# Fitting a minibinder to a Crocosphaera tyrosine recombinase domain

A surface that mixes hydrophobic side chains, charges and exposed backbone poses a chemical problem: a binder must cover the greasy parts without leaving polar groups buried and unpaired. Here that surface belongs to a Tyr recombinase domain-containing protein from Crocosphaera, and the binder is a helical protein of 80 residues.

Target sequence: MKSNKRGQASIMTREQIKALYNNASPDLRLFLQIFRYTGERPQAVLSLEQNICYHEDGTVKDRLLFKGITRKQAAGKPAKDRVVLVREELKKELDCYDRPNSIYMFASPRNLSKPLTYHGLRYRFEKLLEKCGFQHHNFSLYSYRRTVADKLSRQDLTPKELMDAMGWKSYSSAIPYMEVDREVVDNAIRSLD

Starting binder: MSEKEKIKFYLELFGMLFSGASEFTVEGMARIINFQLRRKGLTYEDLKRHEVGRELYEAFAREKLSEEERAELDRLLREN

This is the structural model for those sequences.
Amino acid sequence: MKSNKRGQASIMTREQIKALYNNASPDLRLFLQIFRYTGERPQAVLSLEQNICYHEDGTVKDRLLFKGITRKQAAGKPAKDRVVLVREELKKELDCYDRPNSIYMFASPRNLSKPLTYHGLRYRFEKLLEKCGFQHHNFSLYSYRRTVADKLSRQDLTPKELMDAMGWKSYSSAIPYMEVDREVVDNAIRSLD
Amino acid sequence: MSEKEKIKFYLELFGMLFSGASEFTVEGMARIINFQLRRKGLTYEDLKRHEVGRELYEAFAREKLSEEERAELDRLLREN
Repeated sequence: MKSNKRGQASIMTREQIKALYNNASPDLRLFLQIFRYTGERPQAVLSLEQNICYHEDGTVKDRLLFKGITRKQAAGKPAKDRVVLVREELKKELDCYDRPNSIYMFASPRNLSKPLTYHGLRYRFEKLLEKCGFQHHNFSLYSYRRTVADKLSRQDLTPKELMDAMGWKSYSSAIPYMEVDREVVDNAIRSLD
Repeated sequence: MSEKEKIKFYLELFGMLFSGASEFTVEGMARIINFQLRRKGLTYEDLKRHEVGRELYEAFAREKLSEEERAELDRLLREN
């Protein structure tokens, strides 16, 4: 049995993802399908506004724009803006979604002018895990993202293609080889006739 | 595969790993490293013997992994 030693989230099987979907309330179902088909971070999904998902005429857009939501290191991992194709299965879910009277896709039940909180979503997901008998698995909302990363990493993608698919931004920290590359360039300049 | 192509590949591989480290378990890292090396006809021994590849691996492990995680990654890569 696999052990998740780097964090709290394990990868889920297709059967486990289906069980979570089938046992979830309608609004939580859409959350889970967005996670399943985009692999996006929970806070990015919580911040979705309806104008990202729907045209003004109410039709579902062909692509979702996820804005980078992390501005500080303490808020989590760096991310860039990510544009994701809305595949047919997700489009059908979005078409049928009973949208709240809010700018948000997922509004707080206590205040429609605010999005659902991460703690609220996490609590509901934990209860869903218990309902499905998965309380002893190391699953979290990030399990969806790790599952998508694992699935994409098994496809015949170059490292750059995988980075683009996941919306990973390059770190700016100095890599020792980049310093060596500068030295090679400097030597080439020194060799100019 | 030319030396320039090897260097470019190692830069791309470790650029990806630096960016996505938190999305993988150590077992996942080992699998993707071996997968990407195989795509280029390379092995873990080729990586460790290559000056740039080795230096990138060491920088990645130093910055992104605990000592325990590094030891496990090394073990998994040597065994596969």

All structures and binding effects come from a computer model, not from measurement. Each variant carries mutations in the binder and is compared with the parent, the best design up to that point.

## Helices 1 and 2 against the target

How does G15W rate as a change to binding?

Result: Harmful, the model predicts. Binder G15, in helix 1, only grazes target M163, and with tryptophan there the binder cannot be placed reliably. Glycine may allow a close approach that a bulky indole obstructs.

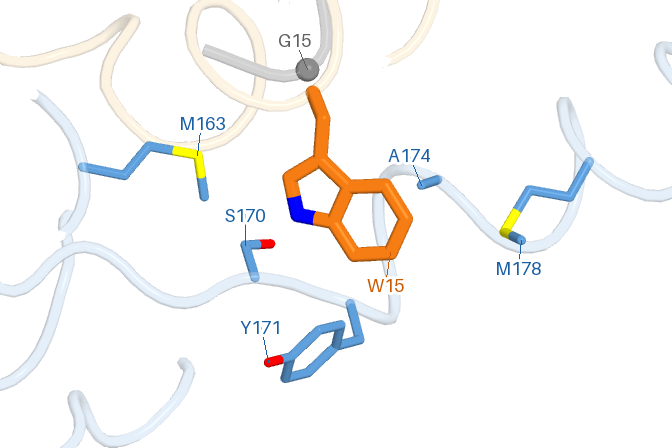
G15W near target M163, Y171 and M178, with the old side chain gray, the new one orange and target residues blue. Dashes in these pictures mark polar contacts in a single prediction; the discussion ignores those that don't recur across predictions.

Do M29L and R31L together help or harm binding?

Result: They harm predicted binding. In helix 2, binder M29 brushes target R6, while binder R31 forms a salt bridge to target D150 and a hydrogen bond to S153. The variant has no dependable docking arrangement. Leucine can make neither bond, a plausible cause, although the mutations are not tested separately.

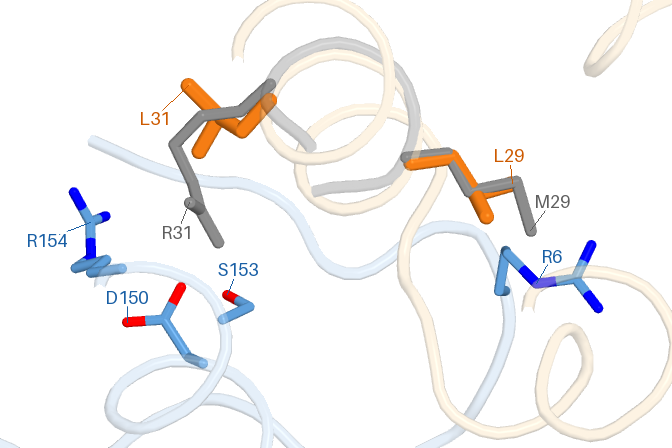
R31L and M29L, laid onto the parent's pose, with target R6, D150, S153 and R154.

Is the Q36W variant going to bind worse?

Result: Yes, worse in the model. Binder Q36, in helix 2, hydrogen-bonds to the backbone of target L157 and rests against P159. Tryptophan leaves the binder's placement uncertain, which suggests that this stretch of backbone suits a smaller, polar partner.

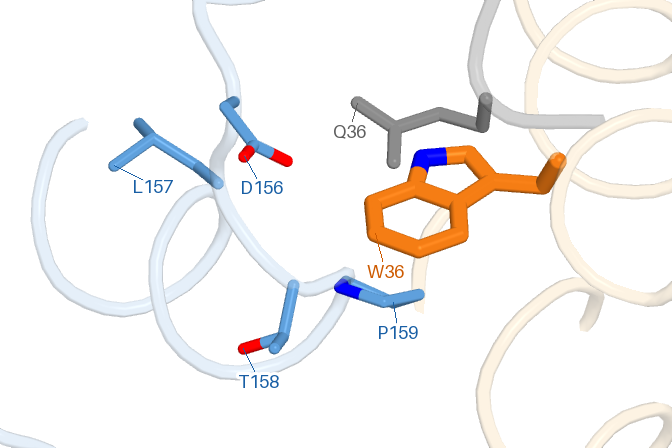
Q36W beside target D156, L157, T158 and P159.

Does combining M16A, F24W, M29V and L65K enhance affinity over the parent?

Result: No, predicted affinity is greatly diminished. Binder M16 sits in a hydrophobic patch of target P159, L162, M163 and W168, and binder loop residue F24 lies against target A149, S153 and W168. Binder M29 and L65 only skim target R6. No reliable complex emerges. Shrinking one packed side chain while enlarging another may spoil the fit, but no single mutation can be blamed.

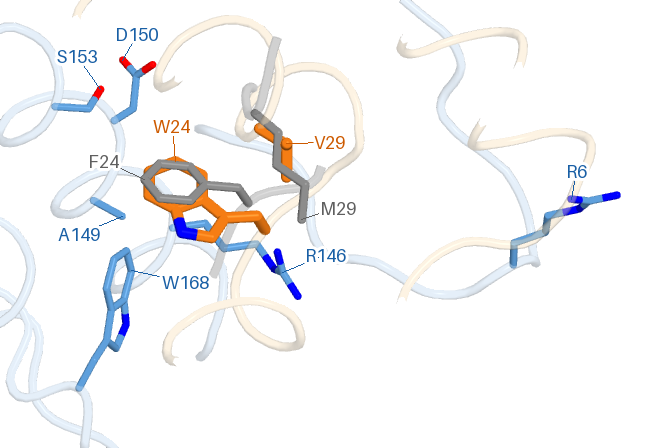
F24W and M29V with target R6, A149, S153 and W168.

Should E23D go into affinity maturation?

Result: Yes, it boosts predicted binding, and this variant becomes the parent. Binder E23, at the end of helix 1, contacts target R145 and W168 and forms a salt bridge with R145. Aspartate keeps all of this and adds hydrogen bonds to target Y142 and W168. The pose shifts, and binder F35 meets target D156. A side chain shorter by one methylene apparently puts the same charge nearer to hydrogen-bond donors.

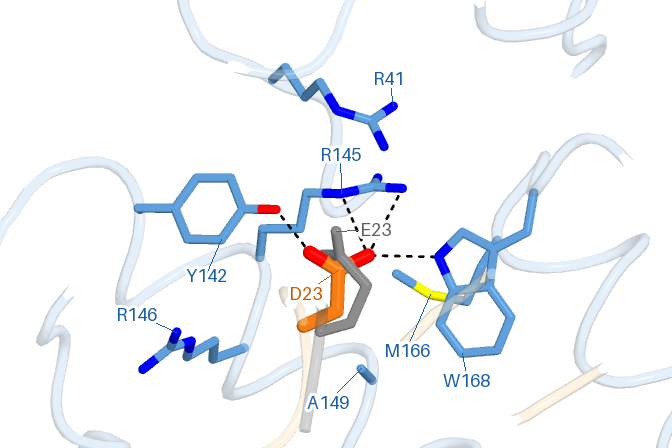
E23D among target R41, Y142, R145 and W168.

How would Q36N with S66T change engagement with the target?

Result: The pair strengthens modelled engagement, and both are carried forward. Binder N36 preserves the glutamine's contacts with target L157 and P159, while binder loop position 66 still only grazes the target's N-terminus.

The binder resettles, bringing its L13, S19 and F35 against target P159, M163 and L157, respectively. Its F24, F35 and R39 lose packing with target S153, Q155 and D156. The shorter amide may encourage this adjustment, though its effect cannot be separated from that of S66T.

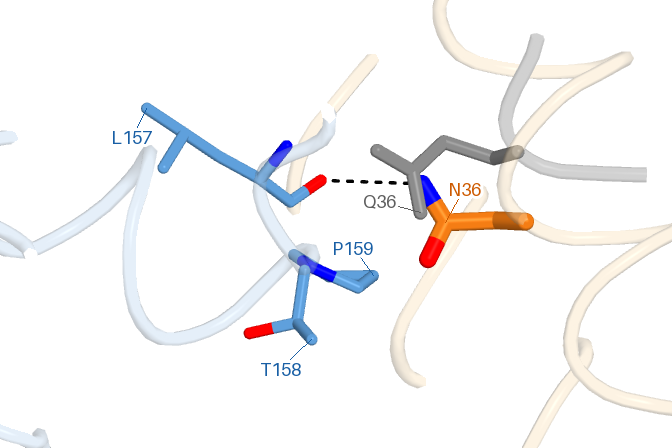
Q36N with target L157, T158 and P159.

## The target's D156 loop and hydrophobic patch

How does F35H rate as a modification?

Result: Most likely harmful, by the prediction. Binder F35, in helix 2, lies against target D156 and L157. Histidine instead hydrogen-bonds to the backbone of target S153. Binder R39 gains polar contacts with target D156 and L157, while binder S19 leaves target M163. The added bonds may not repay the lost packing, since polar groups must shed water to pair up.

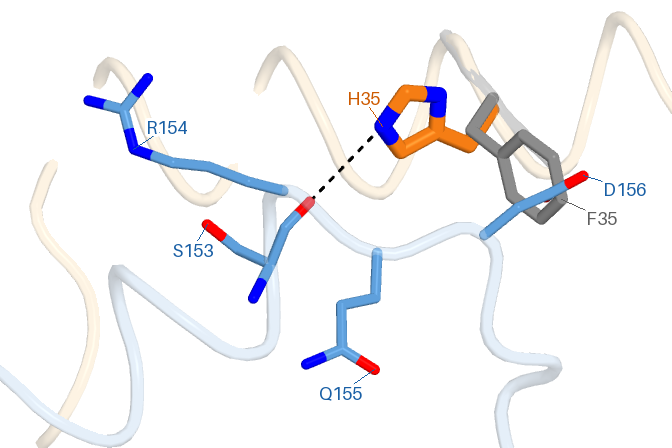
F35H, with the parent laid onto the new pose, beside target S153, R154, Q155 and D156.

Plainly put, do K8N, E12R, R31M and E69I together help or harm?

Result: They severely harm predicted binding. In this parent, binder K8 and E69 have no lasting target contact, and binder E12 just reaches target P159. Binder R31 bonds to target D150 and S153, which methionine cannot reproduce. Once again a variant lacking R31 cannot be docked with confidence, which implicates the arginine without isolating it.

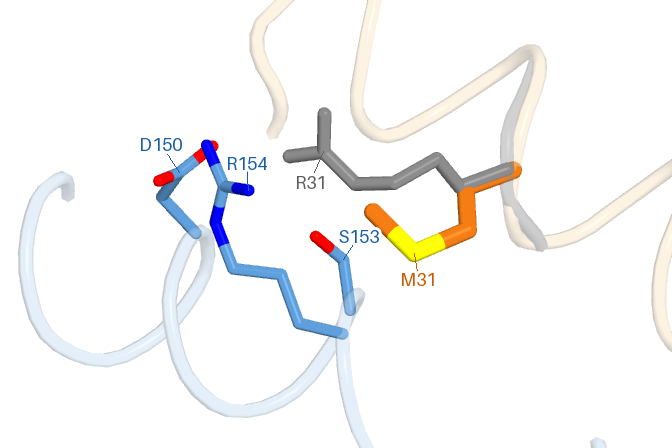
R31M, laid onto the parent's pose, with target D150, S153 and R154.

Will the variant with M16T and G20M bind worse?

Result: Yes, it is expected to. Binder T16 keeps target P159 and M163 but no longer reaches L162 or W168. Binder G20 hardly meets target W168, whereas its replacement covers target L162, M163, M166 and W168. Meanwhile, binder D23 and F24 both lose their packing against target W168. Filling the patch from one turn along the helix seems a poor substitute for the original arrangement.

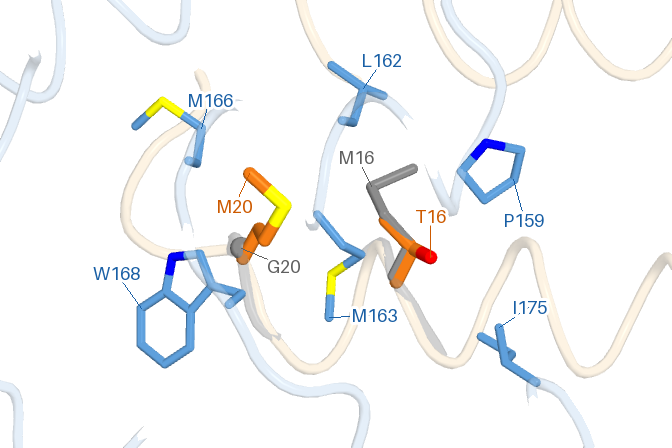
M16T and G20M with target P159, L162, M163, M166 and W168.

## In and around the contact face

Does K40E show enhanced affinity over the parent?

Result: Yes, computed affinity is enhanced, and K40E is kept. Neither lysine nor glutamate at this helix 2 position touches the target steadily. The pose shifts, binder R39 gains a hydrogen bond to the backbone of target D156, and binder F35 leaves target L157. Reversing the charge may suit a target rich in lysine and arginine, but no direct contact explains the gain.

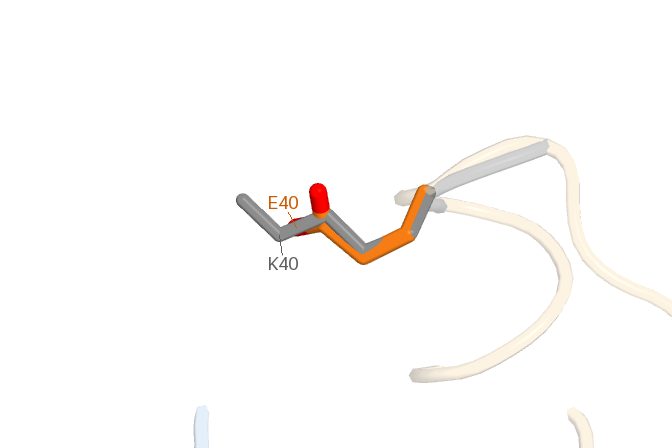
K40E, with the parent laid onto the new pose and no target residue close enough to draw.

Should A61V and D74E go into affinity maturation together?

Result: They are optional, as predicted binding seems unaffected, and the parent stays. These positions, in binder helices 4 and 5, lack steady target contacts before and after. Binder T66 picks up a contact with target N4, to no evident benefit.

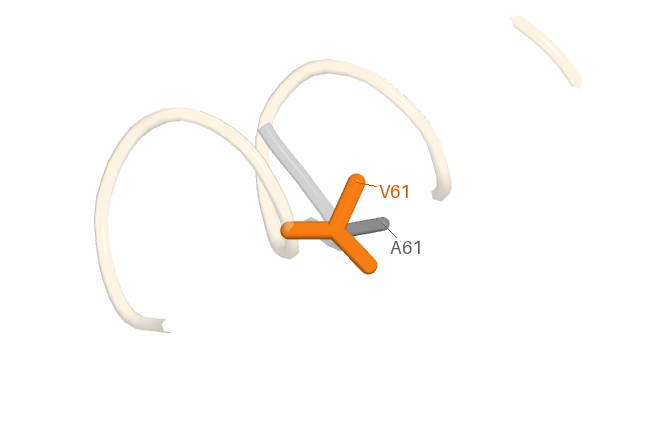
A61V, with no target residue near enough to show.

How would G15A, G20F, S22E and F35R together change engagement?

Result: They weaken it in the model. Binder position 15 still only skims the target, and position 22 keeps its backbone bond to target R146. Binder F20 reaches target M163 and M166, while binder R35 trades packing against target Q155 and D156 for hydrogen bonds to the backbone of S153, R154 and Q155.

The shifted pose brings other new contacts, but binder M16 loses its packing and binder D23 its hydrogen bond with target W168. Disturbing that region may outweigh the gains, though the responsible mutation is unclear.

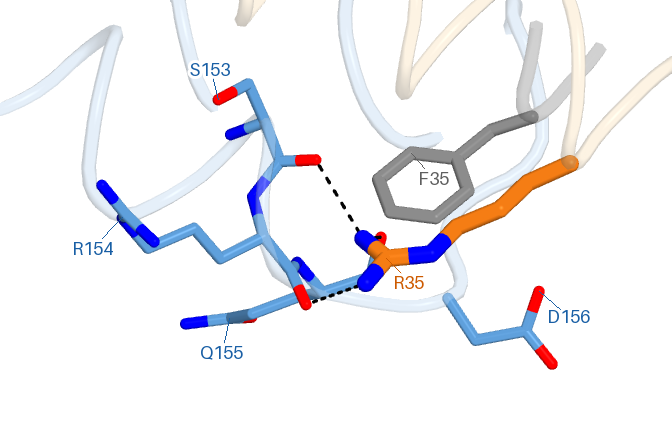
F35R beside target S153, R154, Q155 and D156.

How does K48M rate as a change to binding?

Result: Harmful, according to the prediction. This position in binder helix 3 has no persistent target contact as either lysine or methionine, so the contacts do not explain the loss.

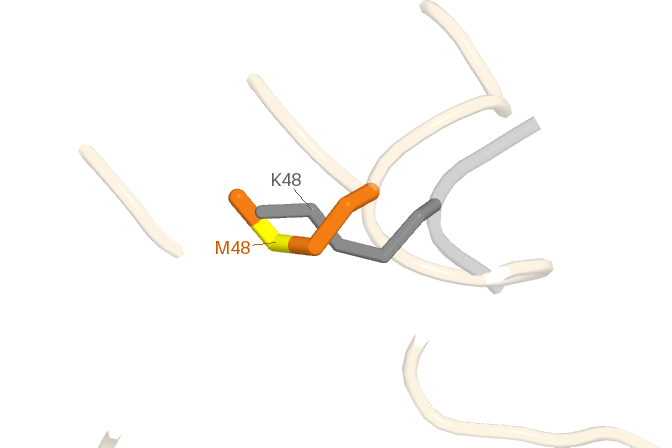
K48M, with no target residue within drawing range.

Does A61V on its own help or harm?

Result: It harms predicted binding greatly. Binder position 61 still makes no steady target contact, although binder R39 loses its bond to the backbone of target D156. That seems too little to explain so large a drop. Because A61V with D74E is neutral on the same parent, D74E may compensate, or the prediction may be unsteady here.

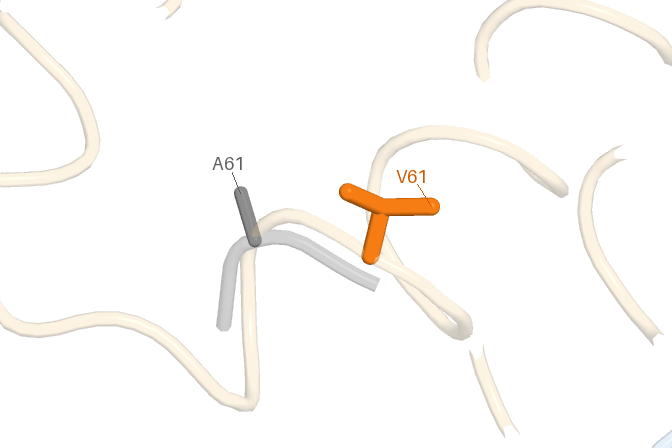
A61V, with the parent laid onto the new pose and no target residue close enough to appear.

## Along helix 1 and its neighbors

Is the variant with S19A, S22E, E45A and E55R going to bind worse?

Result: No, it is predicted to bind better, and all four mutations join the parent. Binder A19 gives up serine's hydrogen bonds to the backbone of target K169 and Y171 but stays against M163 and W168. Binder position 22 exchanges its backbone bond to target R146 for a hydrogen bond to target Q8. In helix 4, binder R55 newly reaches target V184, while position 45 in helix 3 remains out of steady contact.

Alanine plausibly suits its nonpolar neighbors, but the credit belongs to the set, especially as S22E also appears in an earlier unfavorable combination.

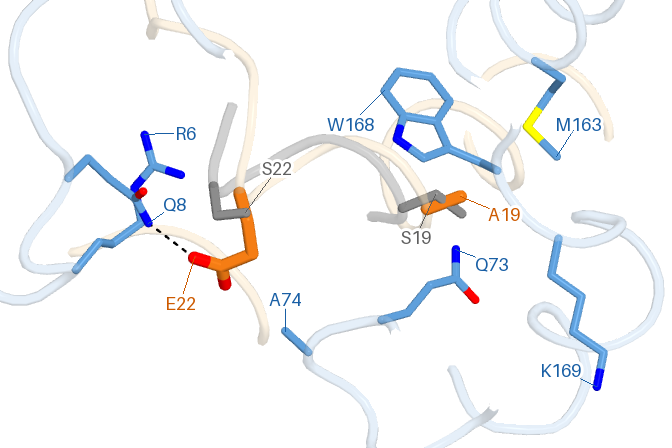
S19A and S22E with target R6, Q8, M163, W168 and K169.

Does E22I show enhanced affinity over this parent?

Result: No, modelled affinity is diminished. Binder I22 loses the hydrogen bond to target Q8 and returns to the backbone bond with target R146. Binder L11 and L56 gain packing, but binder F35 and R39 lose contacts around target D156. The position seems to prefer a polar side chain to a branched hydrocarbon.

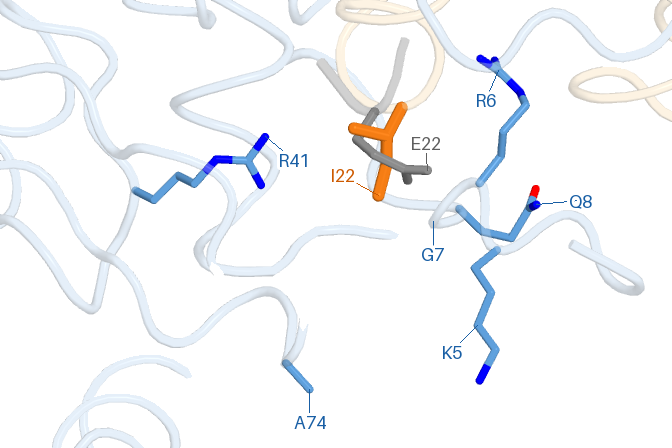
E22I near target K5, R6, G7 and Q8.

Should M16W go into affinity maturation?

Result: No, it sharply undermines predicted binding. Binder W16 retains target P159 and M163 but exchanges L162 and W168 for the more polar K160 and S170. Binder F35 and R39 again lose contacts around target D156. Flexible methionine can probably follow the contours of this patch in a way that a rigid indole cannot.

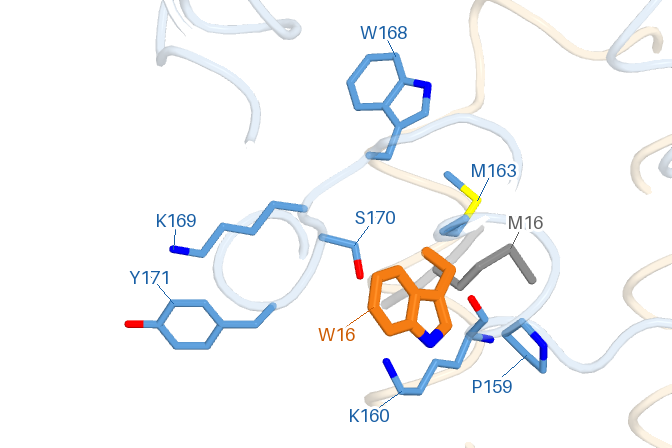
M16W among target P159, K160, M163, W168 and S170.

How would L11D change engagement with the target?

Result: It leaves computed engagement about unchanged and is not adopted. Binder L11 has no steady contact, whereas aspartate hydrogen-bonds to target S173 and the backbone of A174 and I175. The cost of desolvating a charge may offset these bonds. Binder F35 and R39 lose the same contacts as with E22I and M16W, so those losses alone do not determine an outcome.

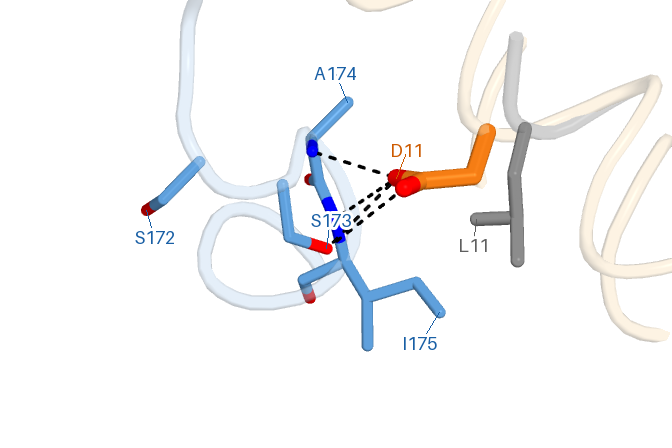
L11D beside target S172, S173, A174 and I175.

## The whole interface

The best design overall carries S19A, S22E, E23D, Q36N, K40E, E45A, E55R and S66T. It is predicted to bind far better than the starting binder, and its interface is modelled with confidence.

Final binder: MSEKEKIKFYLELFGMLFAGAEDFTVEGMARIINFNLRREGLTYADLKRHEVGRRLYEAFAREKLTEEERAELDRLLREN

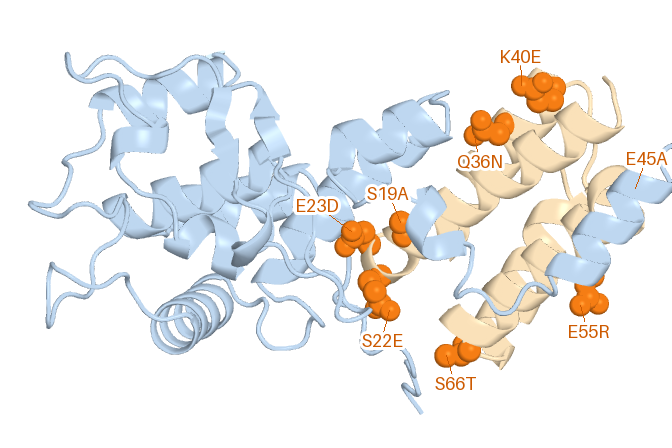
The final complex, with the target pale blue, the binder pale orange and side chains that differ from the start as orange spheres.

The predictions favor a binder that fits closely around target W168. That means a flexible methionine at binder position 16 against target P159, L162, M163 and W168, accompanied by a small residue at binder position 19 and phenylalanine at 24. At binder position 23 they favor aspartate, which pairs with target R145 and hydrogen-bonds to W168. At binder position 22, glutamate reaching target Q8 is preferred to isoleucine.

Along binder helix 2, the favored design has arginine at 31 for target D150 and S153, phenylalanine at 35 against the target's D156 loop, and a small amide at 36 for the backbone of target L157. Binder R39 pairs with target D156, and glutamate is preferred to lysine at binder position 40. Support for the choices at 19, 24 and 31 comes only from combined mutations, and 39 is never varied.

The predictions argue against tryptophan at binder positions 15, 16 and 36, against removing the charge at 31, and against trading the packing at 35 for extra hydrogen bonds. They also advise caution outside the contact face, where K48M and A61V alone each weaken predicted binding.